The target is a DUF2283 domain-containing protein from Bacteria candidate phyla.

Target sequence: MKLFYDHIADSLSITFKEGEVEETREIAPEVNLDVDKNGVPLYLEIIGAAEKLGKEKLGELLIQNWNYDLQKAPVQRATA

Starting binder: NRPRSGLSLRQLEYIREIFEILRGRMEPRIAAARARSGSAAGRERERLLRAVHDLLREARDDVIAEIEAA

Predicted complex (target, then binder):
């Protein structure tokens, strides 16, 4: 998983999985989800990220130029 | 391109908080989609919202595990 903040557009992008985008859906106001042909989430875009998430947190990501790459892992046993 | 294995605890905490905020913003929309799950479109919307919510929870749990290992 990767995070990227575009401070010019004020958008946070999250990559769940690399893949070919079949469709983009607005799942919430200013939150867009890209899915593949099987409906699997690939990319999430949060527009107006500073107001939603906090400028301080995003400023720390911008300074560090984050491409944080978390492996997706099914580590939980509870269905929470 | 990907030298981020050395992330600070502060950076990890901010990423964890971002995932929690995004999950919190999705929860009322999941509830609204569930209330409308009598249609195929409503059920599909709920499934997508839940899939994203679960992915963000898994990512948060991975960040928590990394914080605890530090």
């Amino acid at each position: 998983m990767k995070l990227f903040y575009d401070h010019i557009a004020d958008s946070l992008s999250i990559t769940f999985k690399e893949g070919e985008v079949e469709e983009t859906r607005e799942i919430a106001p200013e939150v867009n989800l890209d899915v593949d042909k099987n409906g699997v989430p690939l990319y999430l875009e949060i527009i107006g990220a500073a107001e939603k998430l906090g400028k301080e947190k995003l400023g720390e990501l911008l300074i560090q130029n984050w491409n944080y790459d978390l492996q997706k892992a099914p580590v939980q046993r509870a269905t929470a | 391109n990907r030298p981020r294995s050395g992330l600070s605890l502060r950076q990890l905490e901010y990423i964890r908080e971002i995932f929690e905020i995004l999950r919190g913003r999705m929860e009322p929309r999941i509830a609204a989609a569930r209330a409308r799950s009598g249609s195929a479109a409503g059920r599909e919307r709920e499934r997508l919202l839940r899939a994203v919510h679960d992915l963000l929870r898994e990512a948060r749990d991975d960040v928590i595990a990394e914080i605890e290992a530090a």

Every structure and ranking here comes from prediction, and nothing has been measured.

## Mutant 1

Mutating binder arginine 45 to glutamine and valine 63 to threonine, both in helix 2, ranks better. Gln45 keeps the hydrogen bond to the backbone of target Ile27 but gives up arginine's packing there, and Thr63 loses target Leu70. Binder Arg47 gains a hydrogen bond to the backbone of target Gly39, which may compensate. This becomes the parent sequence.

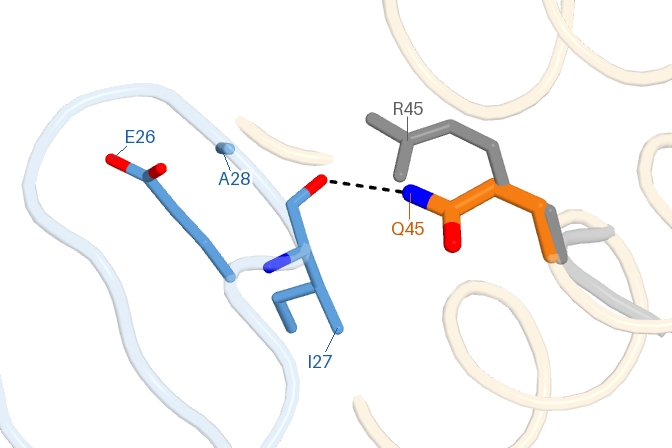
Arginine 45 (gray) to glutamine (orange), beside target Glu26, Ile27 and Ala28 (blue). Dashes in these pictures mark polar contacts in a single prediction; the text goes by what most predictions agree on, which may be fewer bonds.

## Mutant 2

With leucine 48 to asparagine and leucine 49 to methionine, the binder ranks far worse. Met49 still lies against target Ile27, but Asn48 only grazes target Arg25 and Leu33, where leucine sat snugly, and binder Arg47 loses its hydrogen bond. A short polar side chain probably suits this largely nonpolar patch poorly.

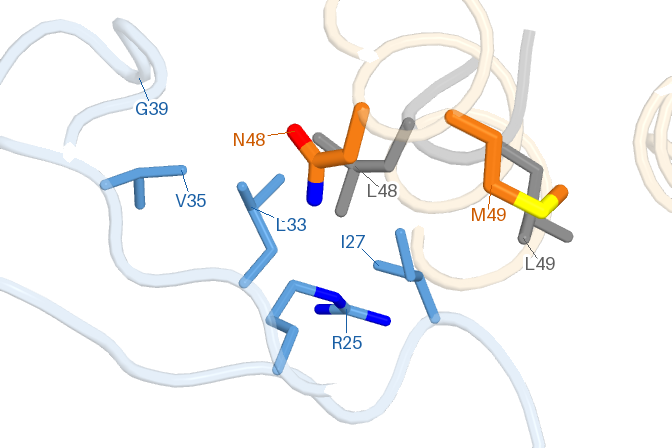
Leucine 48 to asparagine and leucine 49 to methionine, near target Arg25, Ile27 and Leu33.

## Mutant 3

Serine 5 to aspartate in the opening loop, with glutamine 11 to asparagine in helix 1, ranks worse. Ser5 rested on target Tyr68, while Gln11 met target Gln64 and hydrogen-bonded to the backbone of target Glu60. Neither replacement holds a contact, so either loss could matter.

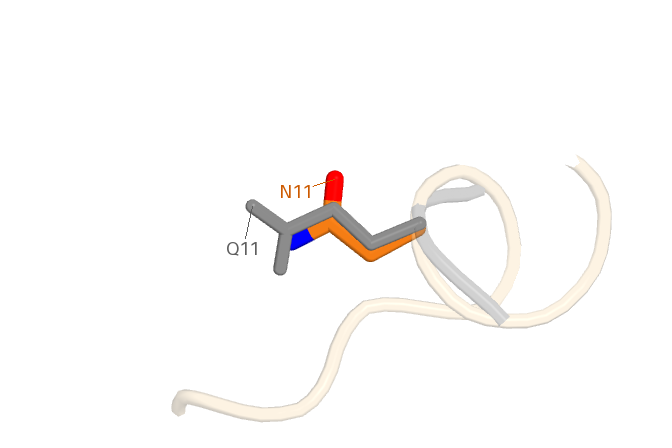
Glutamine 11 to asparagine, with the old binder overlaid on the new pose.

## Mutant 4

The pairing of glutamate 13 to arginine with alanine 59 to leucine ranks far worse. Position 13 stays off the interface, while Leu59 keeps target Met1 and adds target Phe16. The larger side chain may crowd this spot, though the charge reversal could also contribute.

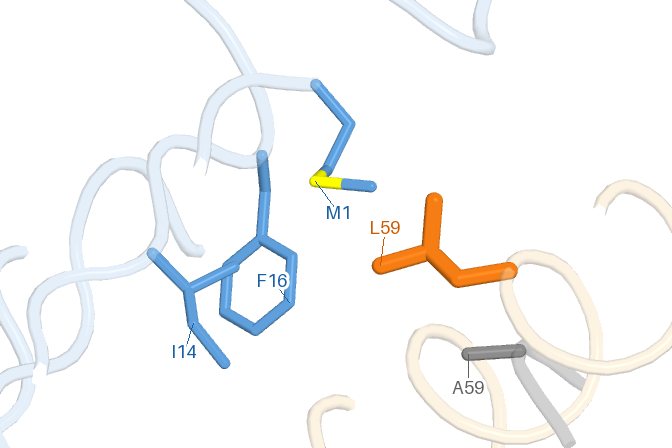
Alanine 59 to leucine, near target Met1, Ile14 and Phe16.

## Mutant 5

Arginine 29 to glutamate plus alanine 59 to glycine ranks better. Glu29 stays against target Ala28, Gly59 now only brushes target Met1, and binder Val52 gains target Phe16. Hydrogen bonds to target Glu56 and Ile27 disappear. Less bulk at 59 may let helix 2 settle differently, but neither mutation is isolated. Both enter the parent sequence.

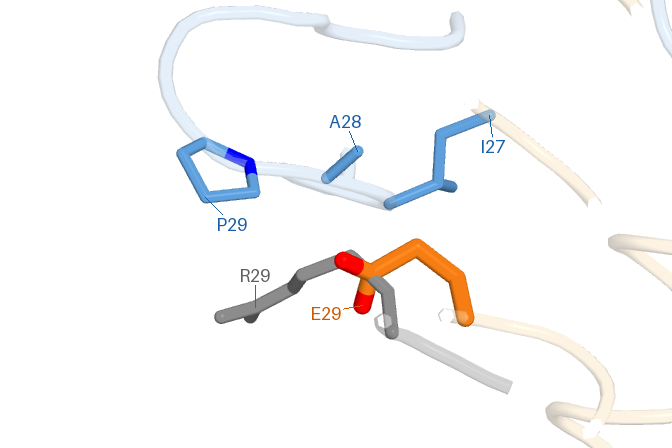
Arginine 29 to glutamate, beside target Ile27, Ala28 and Pro29.

## Mutant 6

Changing arginine 4 to leucine and glutamine 45 to tyrosine ranks far worse. Position 4 lets go of target Gln76, and Tyr45 leans on target Arg25 where glutamine made a hydrogen bond. The binder shifts and sheds contacts with target Tyr68 and Leu70, suggesting a disturbance beyond the mutated sites.

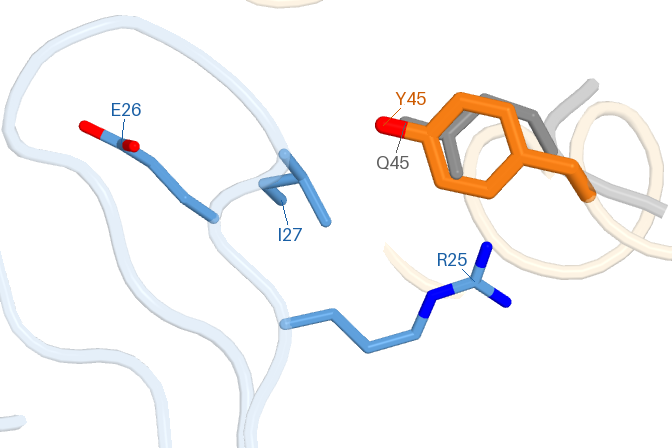
Glutamine 45 to tyrosine, beside target Arg25, Glu26 and Ile27.

## Mutant 7

This mutant carries tyrosine 14 to phenylalanine and methionine 26 to arginine, and ranks far worse. No reliable pose emerges. In the parent sequence, Tyr14 lies along target Lys57 and Glu60, and Met26 skims target Ile27, Ala28 and Val31. A charge beside that nonpolar patch may be costly, as may the missing hydroxyl.

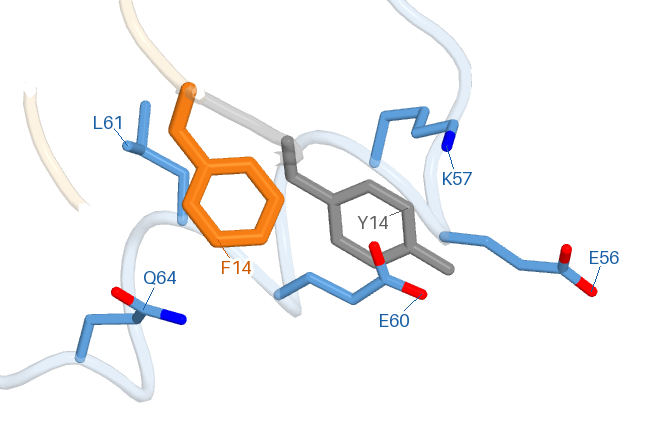
Tyrosine 14 to phenylalanine, near target Glu56, Lys57 and Glu60.

## Mutant 8

Proline 28 to glutamate with leucine 48 to isoleucine ranks about the same, so the parent sequence stays. Position 28 remains out of contact. Ile48 keeps target Arg25 but loosens from target Leu33, and a new salt bridge from binder Glu44 to target Arg25 may offset that.

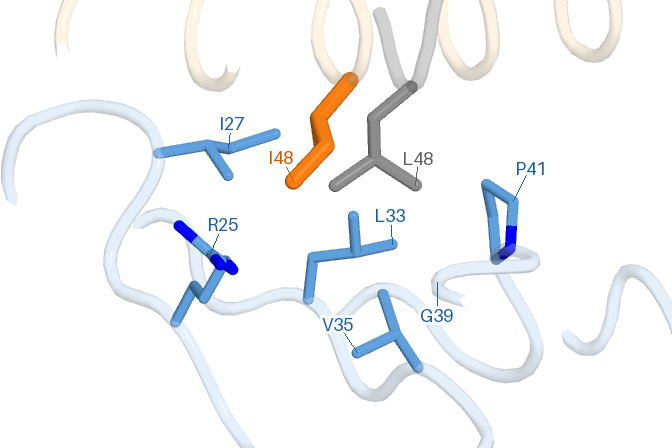
Leucine 48 to isoleucine, near target Arg25 and Leu33.

## Mutant 9

After mutating leucine 55 to glutamate and glutamate 66 to tryptophan, the ranking is essentially unchanged. Glu55 retains target Phe16 but loses target Pro41. Trp66 reaches target Ala73 and Pro74, whereas glutamate only grazed target Tyr68. Gain and loss may cancel, and neither mutation is kept.

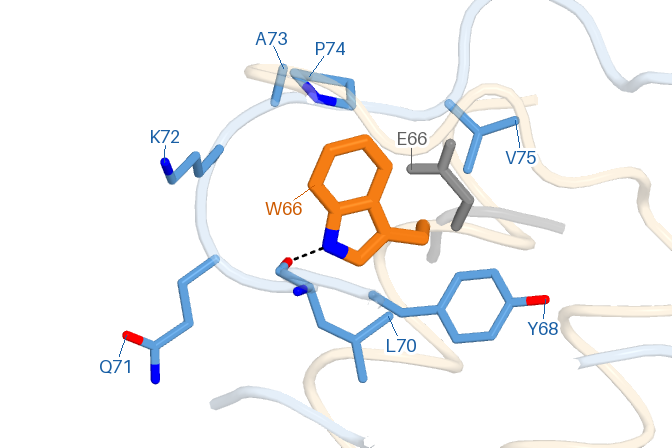
Glutamate 66 to tryptophan, near target Tyr68, Ala73 and Pro74.

## Mutant 10

Arginine 25 to tyrosine in the binder, with leucine 48 to isoleucine, ranks roughly level with the parent sequence and is set aside. Tyr25 rests on target Lys52 as arginine did. Ile48 only skims target Arg25 and Leu33, while the salt bridge from binder Glu44 reappears, perhaps compensating.

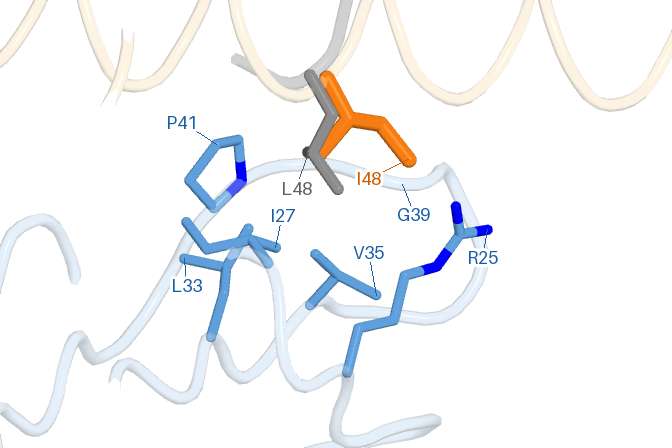
Leucine 48 to isoleucine, among target Arg25, Leu33 and Val35.

## Mutant 11

Together, glycine 59 to valine and aspartate 62 to valine rank far worse. Val59 presses against target Met1 and Trp66, position 62 trades target Leu70 for Tyr68, and binder Val52 loses target Phe16. As with Leu59, added bulk may unseat helix 2, although a second mutation again clouds the cause.

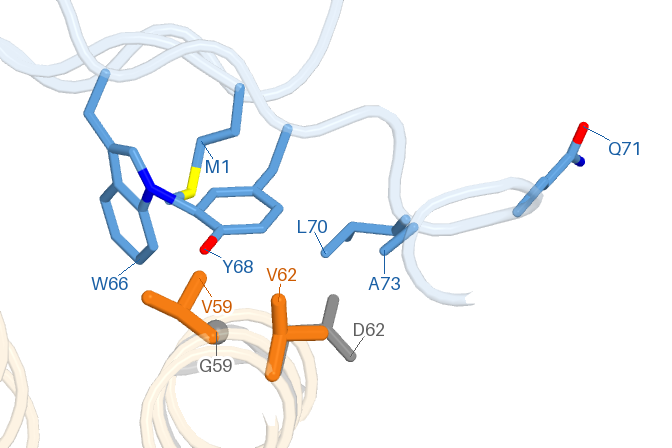
Glycine 59 to valine and aspartate 62 to valine, near target Met1, Trp66 and Tyr68.

## Mutant 12

A binder with isoleucine 18 to tyrosine and arginine 25 to lysine ranks far worse. Lys25 preserves the contact with target Lys52. Tyr18 keeps target Leu53, but both it and binder Glu17 lose their packing against target Lys57. The aromatic ring is plausibly too large for the space beside the target's helix.

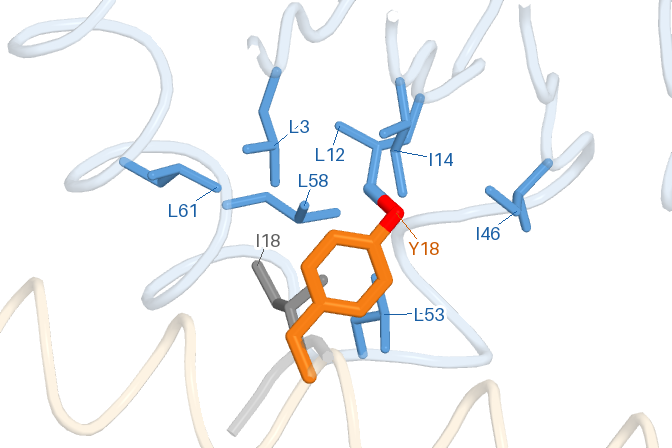
Isoleucine 18 to tyrosine, among target Ile46, Leu53, Leu58 and Leu61.

## Mutant 13

Mutating arginine 2 to proline and alanine 32 to arginine ranks better. Neither position engages the target steadily before or after, so contacts do not explain the gain. Proline might stiffen the opening loop, and arginine might suit an exposed part of helix 1. Both join the parent sequence.

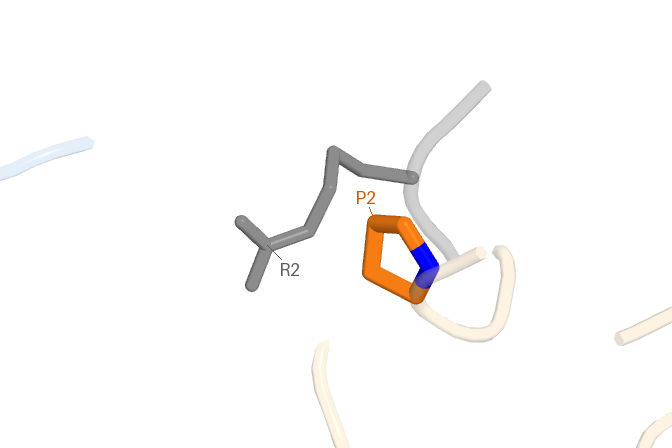
Arginine 2 to proline, with no target residue close enough to draw.

## Mutant 14

Tyrosine 14 to asparagine and leucine 48 to isoleucine leave the ranking about where it was, and are not retained. Asn14 keeps target Lys57 but loses target Glu56 and Glu60. Ile48 again sits loosely, while binder Ala51 gains target Pro41. The ring at 14 appears dispensable in this combination.

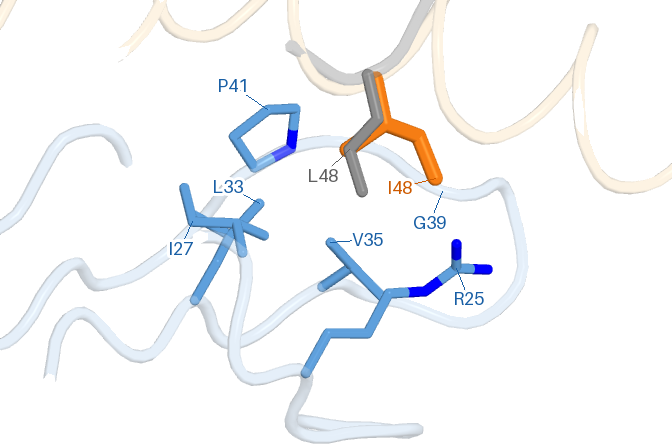
Leucine 48 to isoleucine, near target Arg25, Leu33 and Pro41.

## Mutant 15

With leucine 7 to arginine and valine 52 to isoleucine, the mutant ranks far worse. Arg7 abandons target Gln64 and Tyr68. Ile52 keeps target Ile27 and Leu33 but exchanges target Phe16 and Pro41 for Leu44. Either the released loop or an overfilled hydrophobic pocket could be responsible.

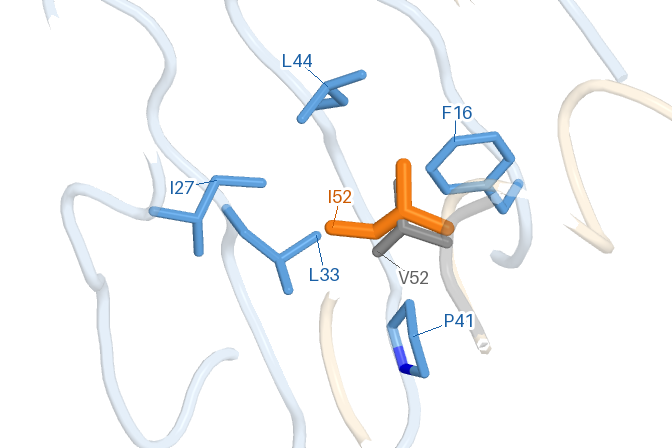
Valine 52 to isoleucine, among target Phe16, Ile27, Leu33, Pro41 and Leu44.

## Mutant 16

Methionine 26 to tyrosine, combined with threonine 63 to isoleucine, ranks far worse. Both original residues touched the target only lightly. Tyr26 now presses into target Ile27, Val31 and Leu44, and Ile63 meets target Tyr68, which binder Ile15 loses. The added hydrophobic contact may come at the expense of the existing fit.

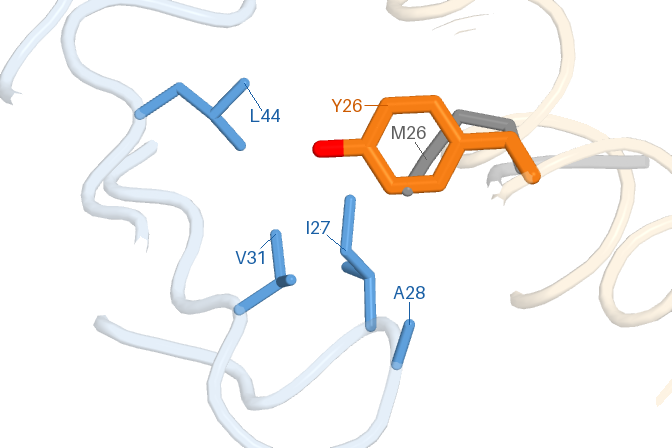
Methionine 26 to tyrosine, near target Ile27, Val31 and Leu44.

## Mutant 17

Introducing glutamate 29 to lysine and leucine 55 to glutamate ranks far worse, and the binder cannot be placed with confidence. Glu29 had touched target Ala28, and Leu55 target Phe16 and Pro41. Glu55 was tolerated alongside Trp66, and earlier parents carried a positive Arg29, so the combination may be what hurts.

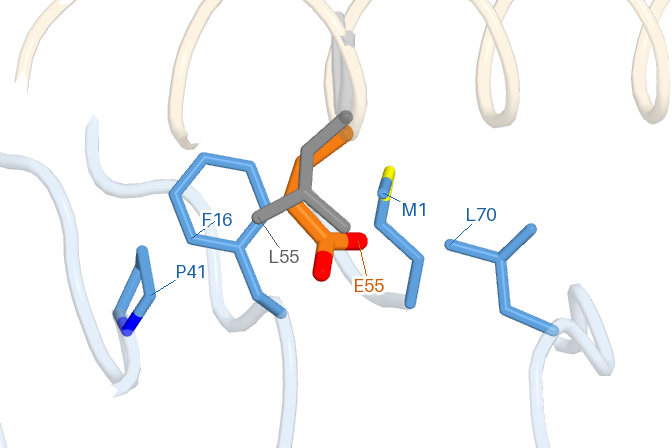
Leucine 55 to glutamate, near target Phe16 and Pro41.

## Mutant 18

Glycine 6 to alanine with leucine 7 to arginine ranks about the same and is not kept. The loop gives up its contacts with target Gln64 and Tyr68, and Arg7 merely brushes target Glu60. Because Arg7 is tolerated here, Ile52 becomes the likelier cause of the drop in mutant 15.

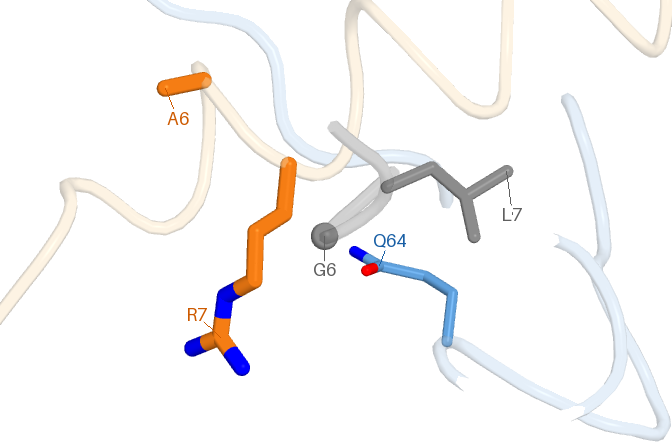
Glycine 6 to alanine and leucine 7 to arginine near target Gln64, with the old binder overlaid on the new pose.

## Mutant 19

The mutant with serine 5 to tyrosine and glutamate 29 to asparagine ranks worse. Tyr5 loses target Tyr68, while Asn29 stays against target Ala28. Binder Arg25 now sits close to the like charge of target Lys52, and binder Val52 loses target Pro41. Either shift could contribute.

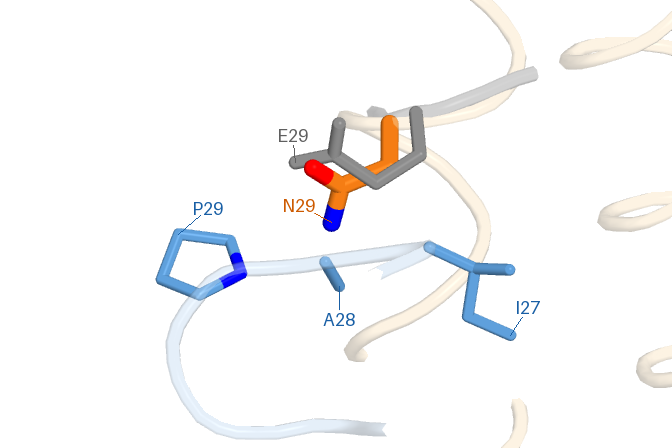
Glutamate 29 to asparagine, beside target Ile27, Ala28 and Pro29.

## What the predictions favor

Mutant 13 is the best overall, ranking far better than the start with a confidently predicted interface. It carries Pro2, Glu29, Arg32, Gln45, Gly59 and Thr63.

Final binder: NPPRSGLSLRQLEYIREIFEILRGRMEPEIARARARSGSAAGREQERLLRAVHDLLREGRDDTIAEIEAA

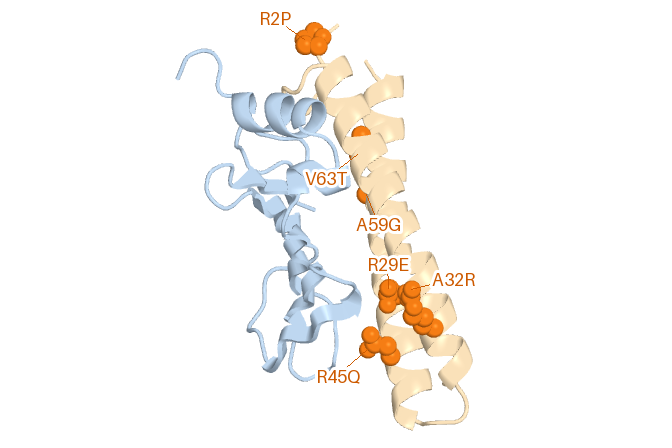
The final complex, with the target pale blue, the binder pale orange and side chains that differ from the start as orange spheres.

The predictions favor a closely fitted hydrophobic face. On binder helix 1, Ile15, Ile18, Phe19, Ile21 and Leu22 cover target Met1, Leu3, Ile46, Leu53 and Leu61. On helix 2, Leu48, Leu49, Val52, Leu55 and Leu56 cover target Phe16, Ile27, Leu33 and Pro41. Polar contacts line the edge: binder Arg10 and Glu17 form salt bridges with target Glu60 and Lys57, while binder Gln11 and Gln45 hydrogen-bond to the target's Glu60 backbone and Arg25, respectively.

Since mutations come in pairs, preferences at single positions are inferences. The rankings favor a tiny residue at binder position 59, valine at 52, and leucine or isoleucine at 48. They argue against tyrosine at 18 or 45, tyrosine or arginine at 26, and asparagine at 11 or 48. Extra bulk within this interface often accompanies a worse ranking, even where it adds contacts.